# Mutating a minibinder against bacterial riboflavin kinase

Target, bacterial riboflavin kinase: MKIRNVVIEGRNKGEKIGFPTINLKIEDKAKNILEAGVYSGMVFWDGNSKKAGIFIRPDKEMLEAHILGFYGNLRGKTVEVEIGKKIREAINFSSDEELISQIGRDIEKITTIK

Starting minibinder, 73 residues: QRKYSYLELLAIMSNILELFKKVRELMEEKGASEEERREFEELAKKYGYLKSEKSVEELAEALLEMVKRFESQ

Backbone model:
Amino acid sequence: MKIRNVVIEGRNKGEKIGFPTINLKIEDKAKNILEAGVYSGMVFWDGNSKKAGIFIRPDKEMLEAHILGFYGNLRGKTVEVEIGKKIREAINFSSDEELISQIGRDIEKITTIK
Amino acid sequence: QRKYSYLELLAIMSNILELFKKVRELMEEKGASEEERREFEELAKKYGYLKSEKSVEELAEALLEMVKRFESQ
Repeated sequence: MKIRNVVIEGRNKGEKIGFPTINLKIEDKAKNILEAGVYSGMVFWDGNSKKAGIFIRPDKEMLEAHILGFYGNLRGKTVEVEIGKKIREAINFSSDEELISQIGRDIEKITTIK
Repeated sequence: QRKYSYLELLAIMSNILELFKKVRELMEEKGASEEERREFEELAKKYGYLKSEKSVEELAEALLEMVKRFESQ
């Protein structure tokens, strides 16, 4: 499934130490089709295409994505996000160690699946 | 209380992997002392032991500093 919208810059707490995330509002029509969770996928903009990690929150208000290997600012640009394979459900973590360990596995899957 | 959302933390950790690649490329291109190679290897070991947001931040910052050091020489 593909989502097309304008990138809304969210909070960027780790700007100097990490690649920014992009945020897109999920339109009501898409909310009925989409499931919360962690996905692999692709982001397309200005003739570029790159792999991405995608997170759809349980409330389905926002799609968040991190474009692998991209460092730049897409605020205000229209992008297309192709949502690919669901990697896992959204999980609440009780410890940072558990969260970080899972993120490592998520990154491995995102980079190898596509 | 966490400082970063799931995806923000994922982005930092993904960037750490890209920074390891970048530092390795710079070391190959510009040459690296034995001490610089040892520094790099110690940072690579830390990736396997990340247990907190603080440790993730520190590793990213250390790798960024290495990149800047090689690029500005």

The site combined target strand residues (V38, F55, E64, H66), a largely hydrophobic helix face (L99, I100, I103, I107) and a loop carrying K13 and I17. The starting binder laid helix 1 across the strands and helix, while its helix 3 touched target I17 and I100.

All structures were computed, and calculation rather than experiment decided whether a mutation strengthened, weakened or maintained binding. Each round began from the parent, the best design up to that point.

## Round 1: R2→W + Y4→Q + N15→G

R2→W + Y4→Q + N15→G was strongly disfavored by the calculation. In the binder's N-terminal loop, W2 exchanged arginine's contact with target L99 for a hydrogen bond to target N92, and Q4 let go of target K13. On helix 1, G15 lost the hydrogen bond to the target I17 backbone. The whole binder shifted, and the starting design remained the parent.

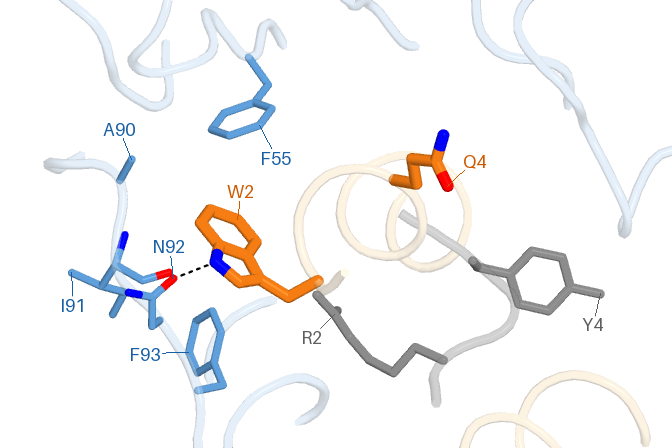
R2→W and Y4→Q near target I91, N92 and F93, with the old binder laid onto the new pose (old side chains gray, new orange, target residues blue). The close-ups each come from a single predicted structure, whose polar contacts are dashed; a bond that most other predictions lack is treated as absent in the text.

## Round 2: L64→R

Predicted affinity was higher with L64→R, which became the parent. On helix 3, leucine had rested against target I17, whereas arginine only grazed target K16. Binder A11 gained contact with target P20, and binder A11 and N15 formed backbone hydrogen bonds to target Y71. The arginine's own contacts did not explain the gain, which may have come from helix 1 settling differently.

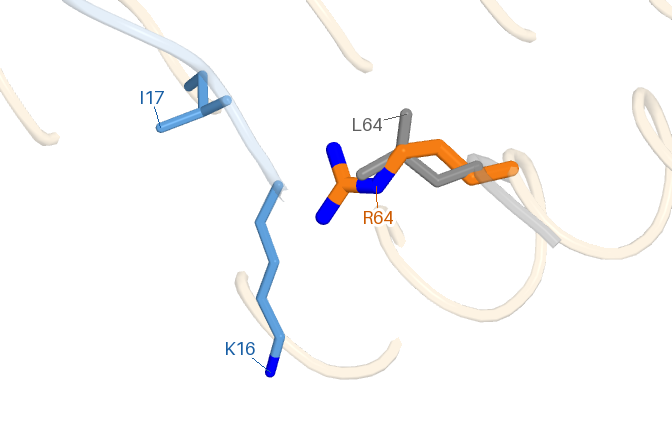
L64→R beside target K16 and I17.

## Round 3: N15→G

N15→G alone was computed to be neutral and was not kept. Asparagine had lain against target Y71 with a backbone hydrogen bond, while glycine merely brushed target F19 and Y71. New contacts from binder Y4 and L7 may have compensated. In this parent, the side chain at 15 appeared dispensable.

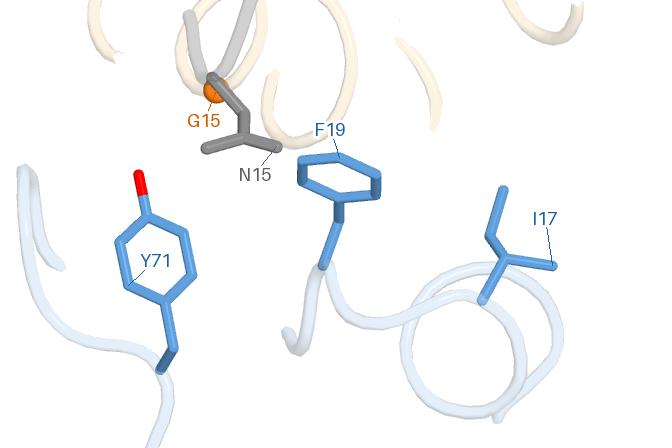
N15→G near target I17, F19 and Y71.

## Round 4: Y4→S + L7→N + A11→T

Y4→S + L7→N + A11→T ranked far worse, and the binder could not be placed reliably. In the parent, Y4 had been peripheral, but on helix 1, L7 had covered the target strands around F55 and A11 had sat against target P20 and H66. A polar group at 7 or a branched one at 11 plausibly disturbed that fit.

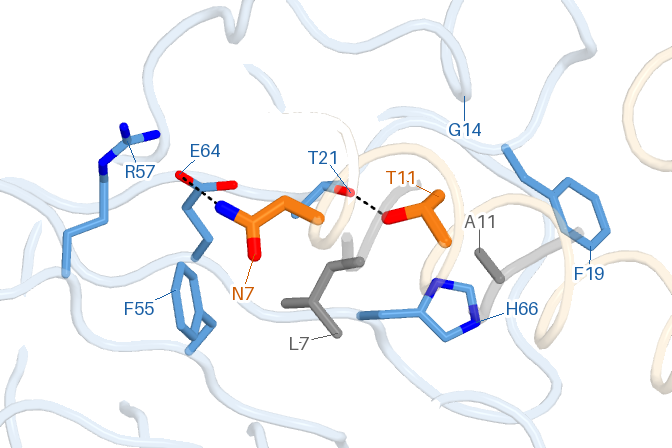
L7→N and A11→T with target T21, F55, E64 and H66.

## Round 5: L50→Y

L50→Y was expected to hurt binding greatly. In the loop before helix 3, tyrosine leaned on target I100, which leucine had scarcely reached. Meanwhile, binder A11 and N15 lost their backbone hydrogen bonds to target Y71, and A11 left target P20. The added bulk may have bought local contact by displacing helix 1.

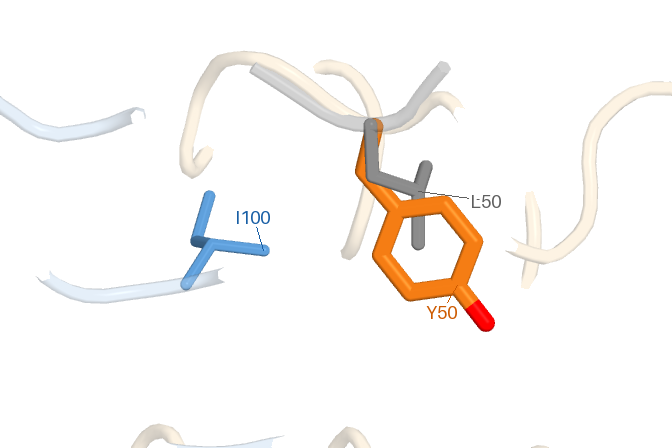
L50→Y beside target I100.

## Round 6: Y6→N + A11→Q + K51→H

The calculation heavily disfavored Y6→N + A11→Q + K51→H and found no dependable binding arrangement. On helix 1, Y6 had contacted target V38, F55 and I103 and hydrogen-bonded to target D106, while loop residue K51 had touched target E97. Asparagine was probably too short to replace the ring, and glutamine may have been too large beside target P20 and H66.

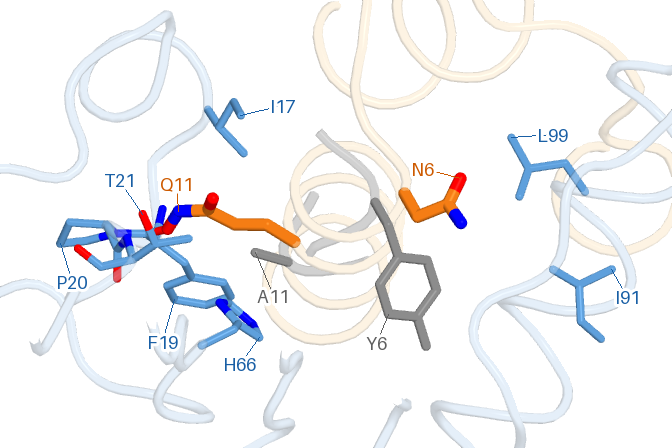
A11→Q and Y6→N with target F19, P20, H66 and L99.

## Round 7: L7→R + N15→I + E18→S

Predicted affinity was much lower for L7→R + N15→I + E18→S. R7 formed a salt bridge with target E64 but gave up leucine's contacts with target G53, I54 and A65. Farther along helix 1, I15 and S18 lost hydrogen bonds to target Y71 and G69, respectively. The salt bridge may not have repaid the cost of putting a charge on a hydrophobic patch.

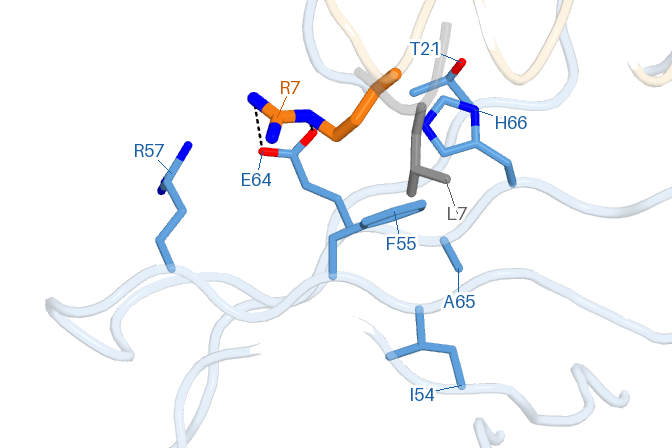
L7→R among target F55, E64, A65 and H66.

## Round 8: L7→M + L10→F + L63→A

L7→M + L10→F + L63→A was favored by the calculation, and all three joined R64 in the new parent. M7 kept most of leucine's strand contacts, trading target I54 for H66. On the next helical turn, F10 retained target H66, I103 and I107 and also reached G53, D106 and I110. Position 63, on helix 3, made no lasting target contact before or after. Fuller hydrophobic packing between the target's strands and helix was a likely cause, although no mutation was tested alone.

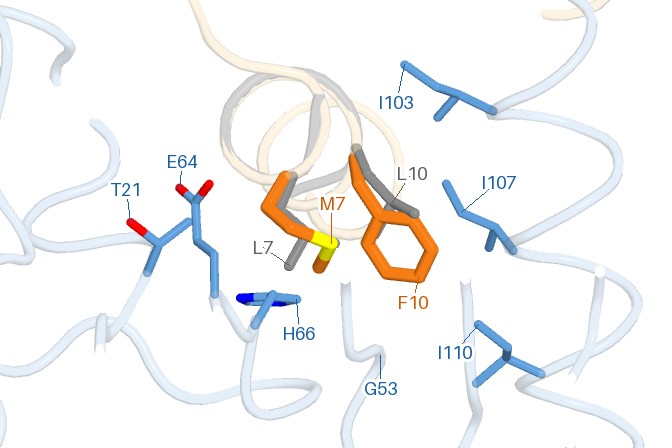
L7→M and L10→F among target G53, H66, I103, I107 and I110.

## Round 9: S5→F + Y6→L + L50→F

S5→F + Y6→L + L50→F ranked worse than the new parent. Just before helix 1, F5 replaced serine's hydrogen bond to target E64 with a contact to target R11. L6 only skimmed the surface tyrosine had covered and could not hydrogen-bond to target D106. F50 pressed against target I100, as Y50 had. Any of these could have contributed.

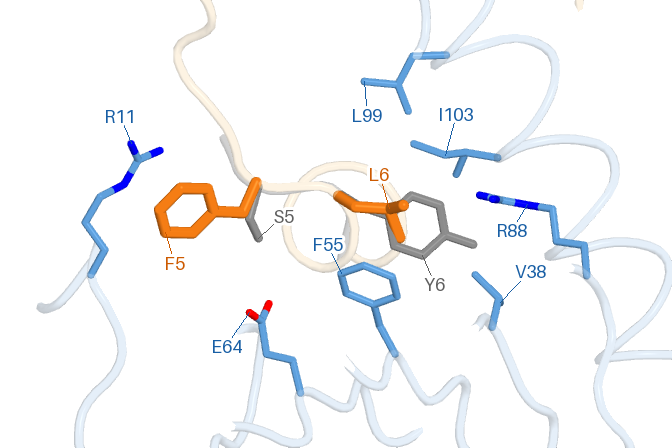
Y6→L and S5→F near target R11, F55, E64 and I103.

## Round 10: Y6→H + F10→T + S52→M

Y6→H + F10→T + S52→M was computed to be highly unfavorable. H6 kept target F55 and hydrogen-bonded to target R88, but lost V38, I103 and D106. T10 held only target I103 and I107, and loop position 52 stayed marginal. Shrinking both large aromatic side chains probably left the center of the interface underfilled.

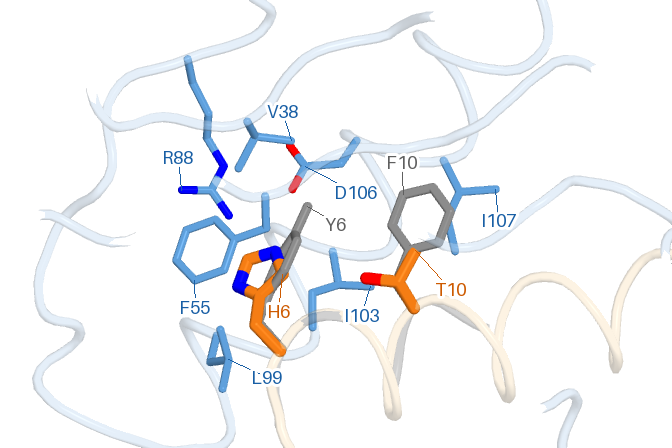
Y6→H and F10→T with target F55, R88, I103, D106 and I107.

## Round 11: R2→F + M7→Y + A11→N

With R2→F + M7→Y + A11→N, predicted affinity was far lower. F2 forfeited a salt bridge with target D96, and Y7 kept target F55 and E64 but lost G53, A65 and H66. N11 hydrogen-bonded to target H66 and the F19 backbone while leaving P20. The larger residues at 7 and 11 may have prevented helix 1 from seating closely.

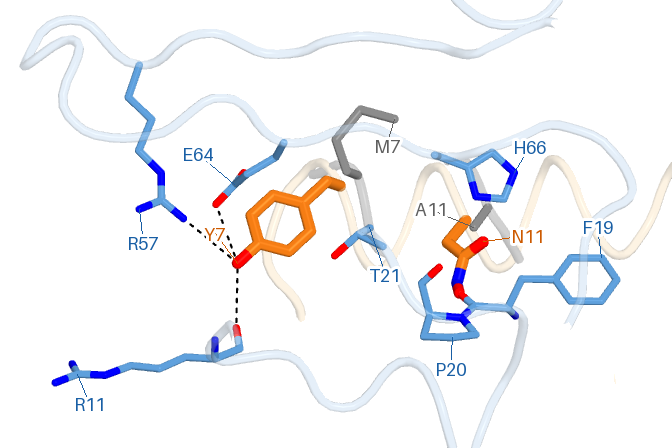
M7→Y and A11→N near target F19, P20, E64 and H66.

## Round 12: S5→E + S14→N + S52→F

The calculation disfavored S5→E + S14→N + S52→F. E5 swapped the hydrogen bond to target E64 for a salt bridge with target R11. On helix 1, N14 met target H66 more fully than serine had, while F52 hardly reached target I100. These contacts did not clearly explain the decline, although binder E8 also lost its salt bridge with target K13.

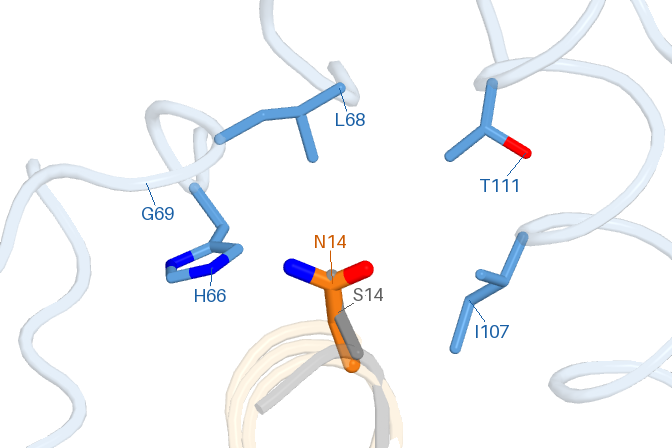
S14→N beside target H66, L68 and I107.

## Round 13: S14→Y + N15→M + E18→S

S14→Y + N15→M + E18→S ranked about level with the parent, which was retained. Y14 spread over target H66, L68, G69, I107 and T111, well beyond serine's reach, and M15 stayed against target I17 and Y71. S18 lost glutamate's hydrogen bonds to target G69 and Y71. Either gains and losses canceled, or this end of the interface mattered little.

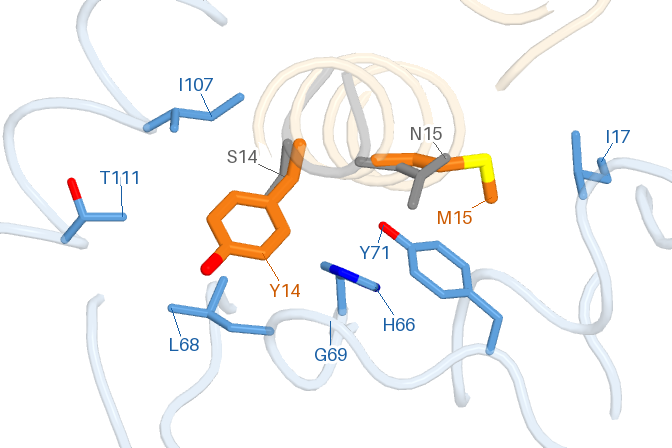
S14→Y and N15→M with target I17, H66, L68, Y71 and I107.

## Round 14: Y6→H + L9→F + E61→S

Y6→H + L9→F + E61→S was expected to hurt substantially. Histidine again hydrogen-bonded to target R88 in place of D106 and lost target V38. On helix 1, F9 added target I100 to leucine's contacts with L99 and I103. On helix 3, S61 lost a salt bridge with target K16. The decline came with F10 intact, adding suspicion on position 6 without isolating it.

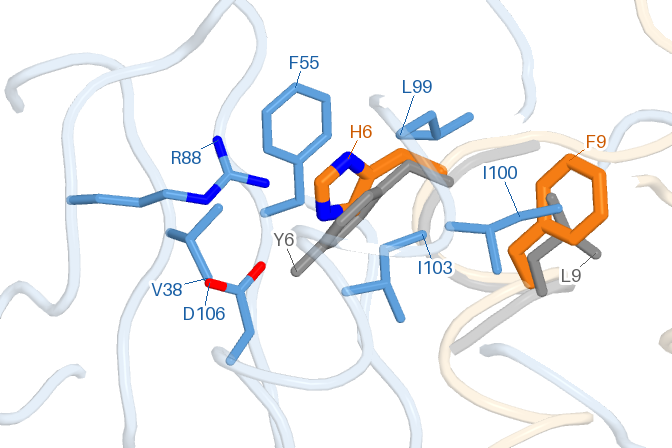
Y6→H and L9→F among target F55, R88, L99, I100 and I103.

## Round 15: E18→D

Predicted affinity was essentially unchanged by E18→D, which was not carried forward. The shorter acid no longer hydrogen-bonded to target Y71 or the G69 backbone. Those bonds apparently added little, perhaps because water competes well at the rim of an interface.

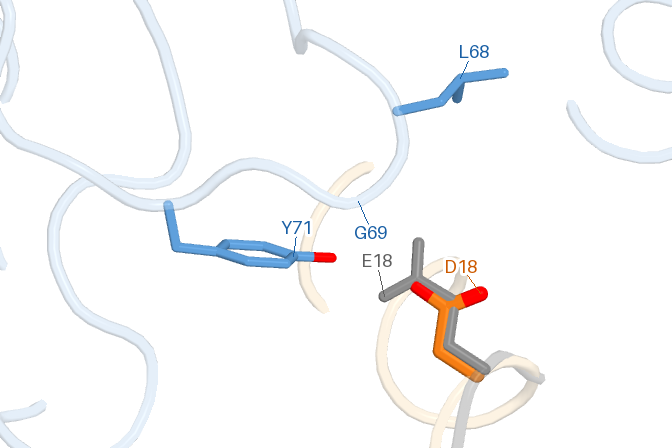
E18→D near target L68, G69 and Y71.

## Round 16: L9→K + F10→Y + L50→M

L9→K + F10→Y + L50→M was computed to be unfavorable. K9 still lay against target L99 and I103, Y10 kept all of phenylalanine's partners except target G53, and M50 stayed at the fringe of target I100. With packing so similar, the penalty may have come from bringing a charge and a hydroxyl into hydrophobic surroundings.

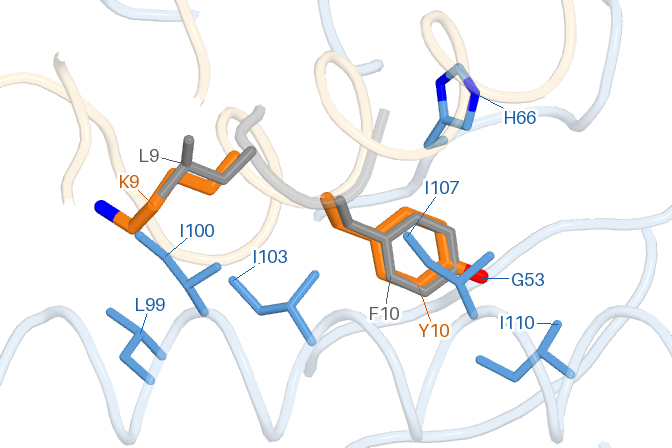
F10→Y and L9→K with target G53, H66, L99, I103 and I110.

## Round 17: E8→A + F10→K + E18→V

E8→A + F10→K + E18→V ranked much worse. On helix 1, A8 lost the salt bridge with target K13, and V18 disengaged from target G69 and Y71. K10 hydrogen-bonded to target H66 but gave up G53, D106 and I110. Since position 18 had tolerated change, placing lysine among the target's isoleucines was a likelier cause, possibly compounded by A8.

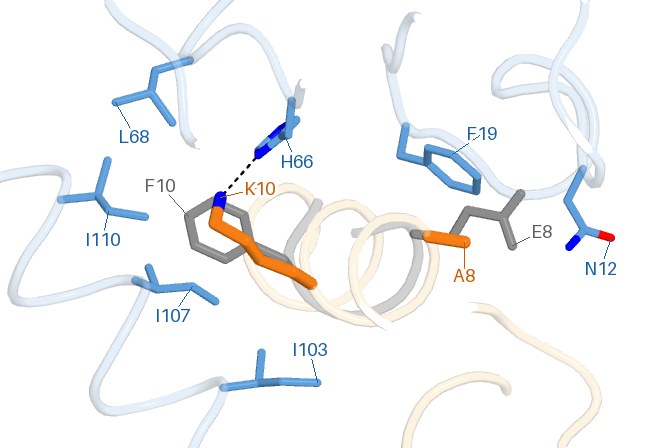
F10→K and E8→A near target N12, F19, H66, I103 and I107.

## Round 18: E8→Y + F10→Y + L50→F

E8→Y + F10→Y + L50→F was sharply disfavored by the calculation. Y8 lay along target N12, K13 and I17 at the expense of the salt bridge. Y10 again missed target G53, and F50 again bore on target I100. Both had appeared in earlier disfavored combinations, but their shares of the loss could not be separated from that of Y8.

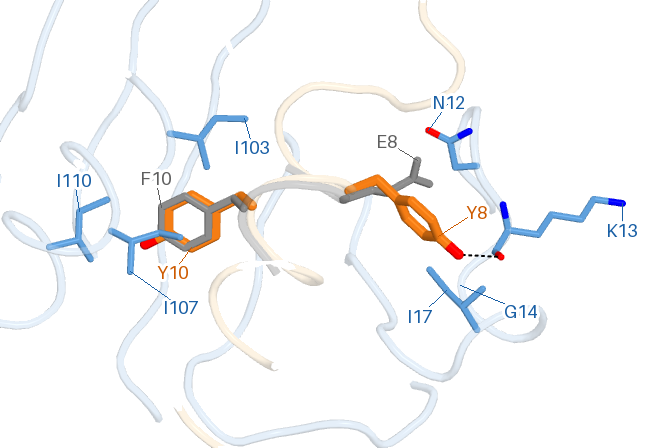
F10→Y and E8→Y with target N12, K13, I17, I103 and I110.

## The final design

The best design came from round 8. It carried L7→M + L10→F + L63→A + L64→R, ranked better than the start and had a confidently predicted interface.

Final sequence: QRKYSYMELFAIMSNILELFKKVRELMEEKGASEEERREFEELAKKYGYLKSEKSVEELAEAAREMVKRFESQ

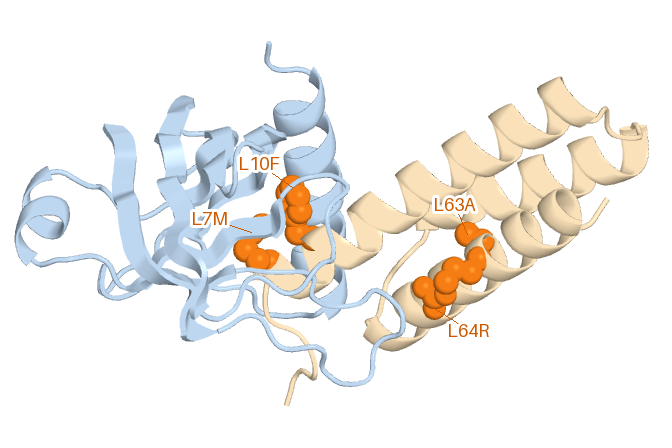
The whole final complex, with the target pale blue, the binder pale orange and the side chains that differ from the start as orange spheres.

## What the predictions favored

The predictions favored an interface carried by binder helix 1, though most evidence came from combined mutations. Position 6 did best as tyrosine, covering target V38, F55 and I103 while hydrogen-bonding to D106. Position 7 suited a flexible, nonaromatic hydrophobe, methionine or leucine, against the target strands. Position 10 did best as phenylalanine, spanning target G53, H66 and the helix isoleucines. Leucine at 9 and a small alanine at 11, next to target P20 and H66, completed the core.

Around that core, arginine was favored over leucine at binder position 64. The best design also paired binder R2, E8, K51 and E61 with opposite charges on the target, though none of these pairs was tested alone. Binder positions 15 and 18 tolerated change.

The calculation disfavored designs with smaller residues at 6, polar or charged ones at 7, 9 or 10, larger ones at 11, a replacement for serine at 5, or an aromatic ring at 50. New hydrogen bonds and salt bridges did not rescue predicted affinity when the core packing was lost.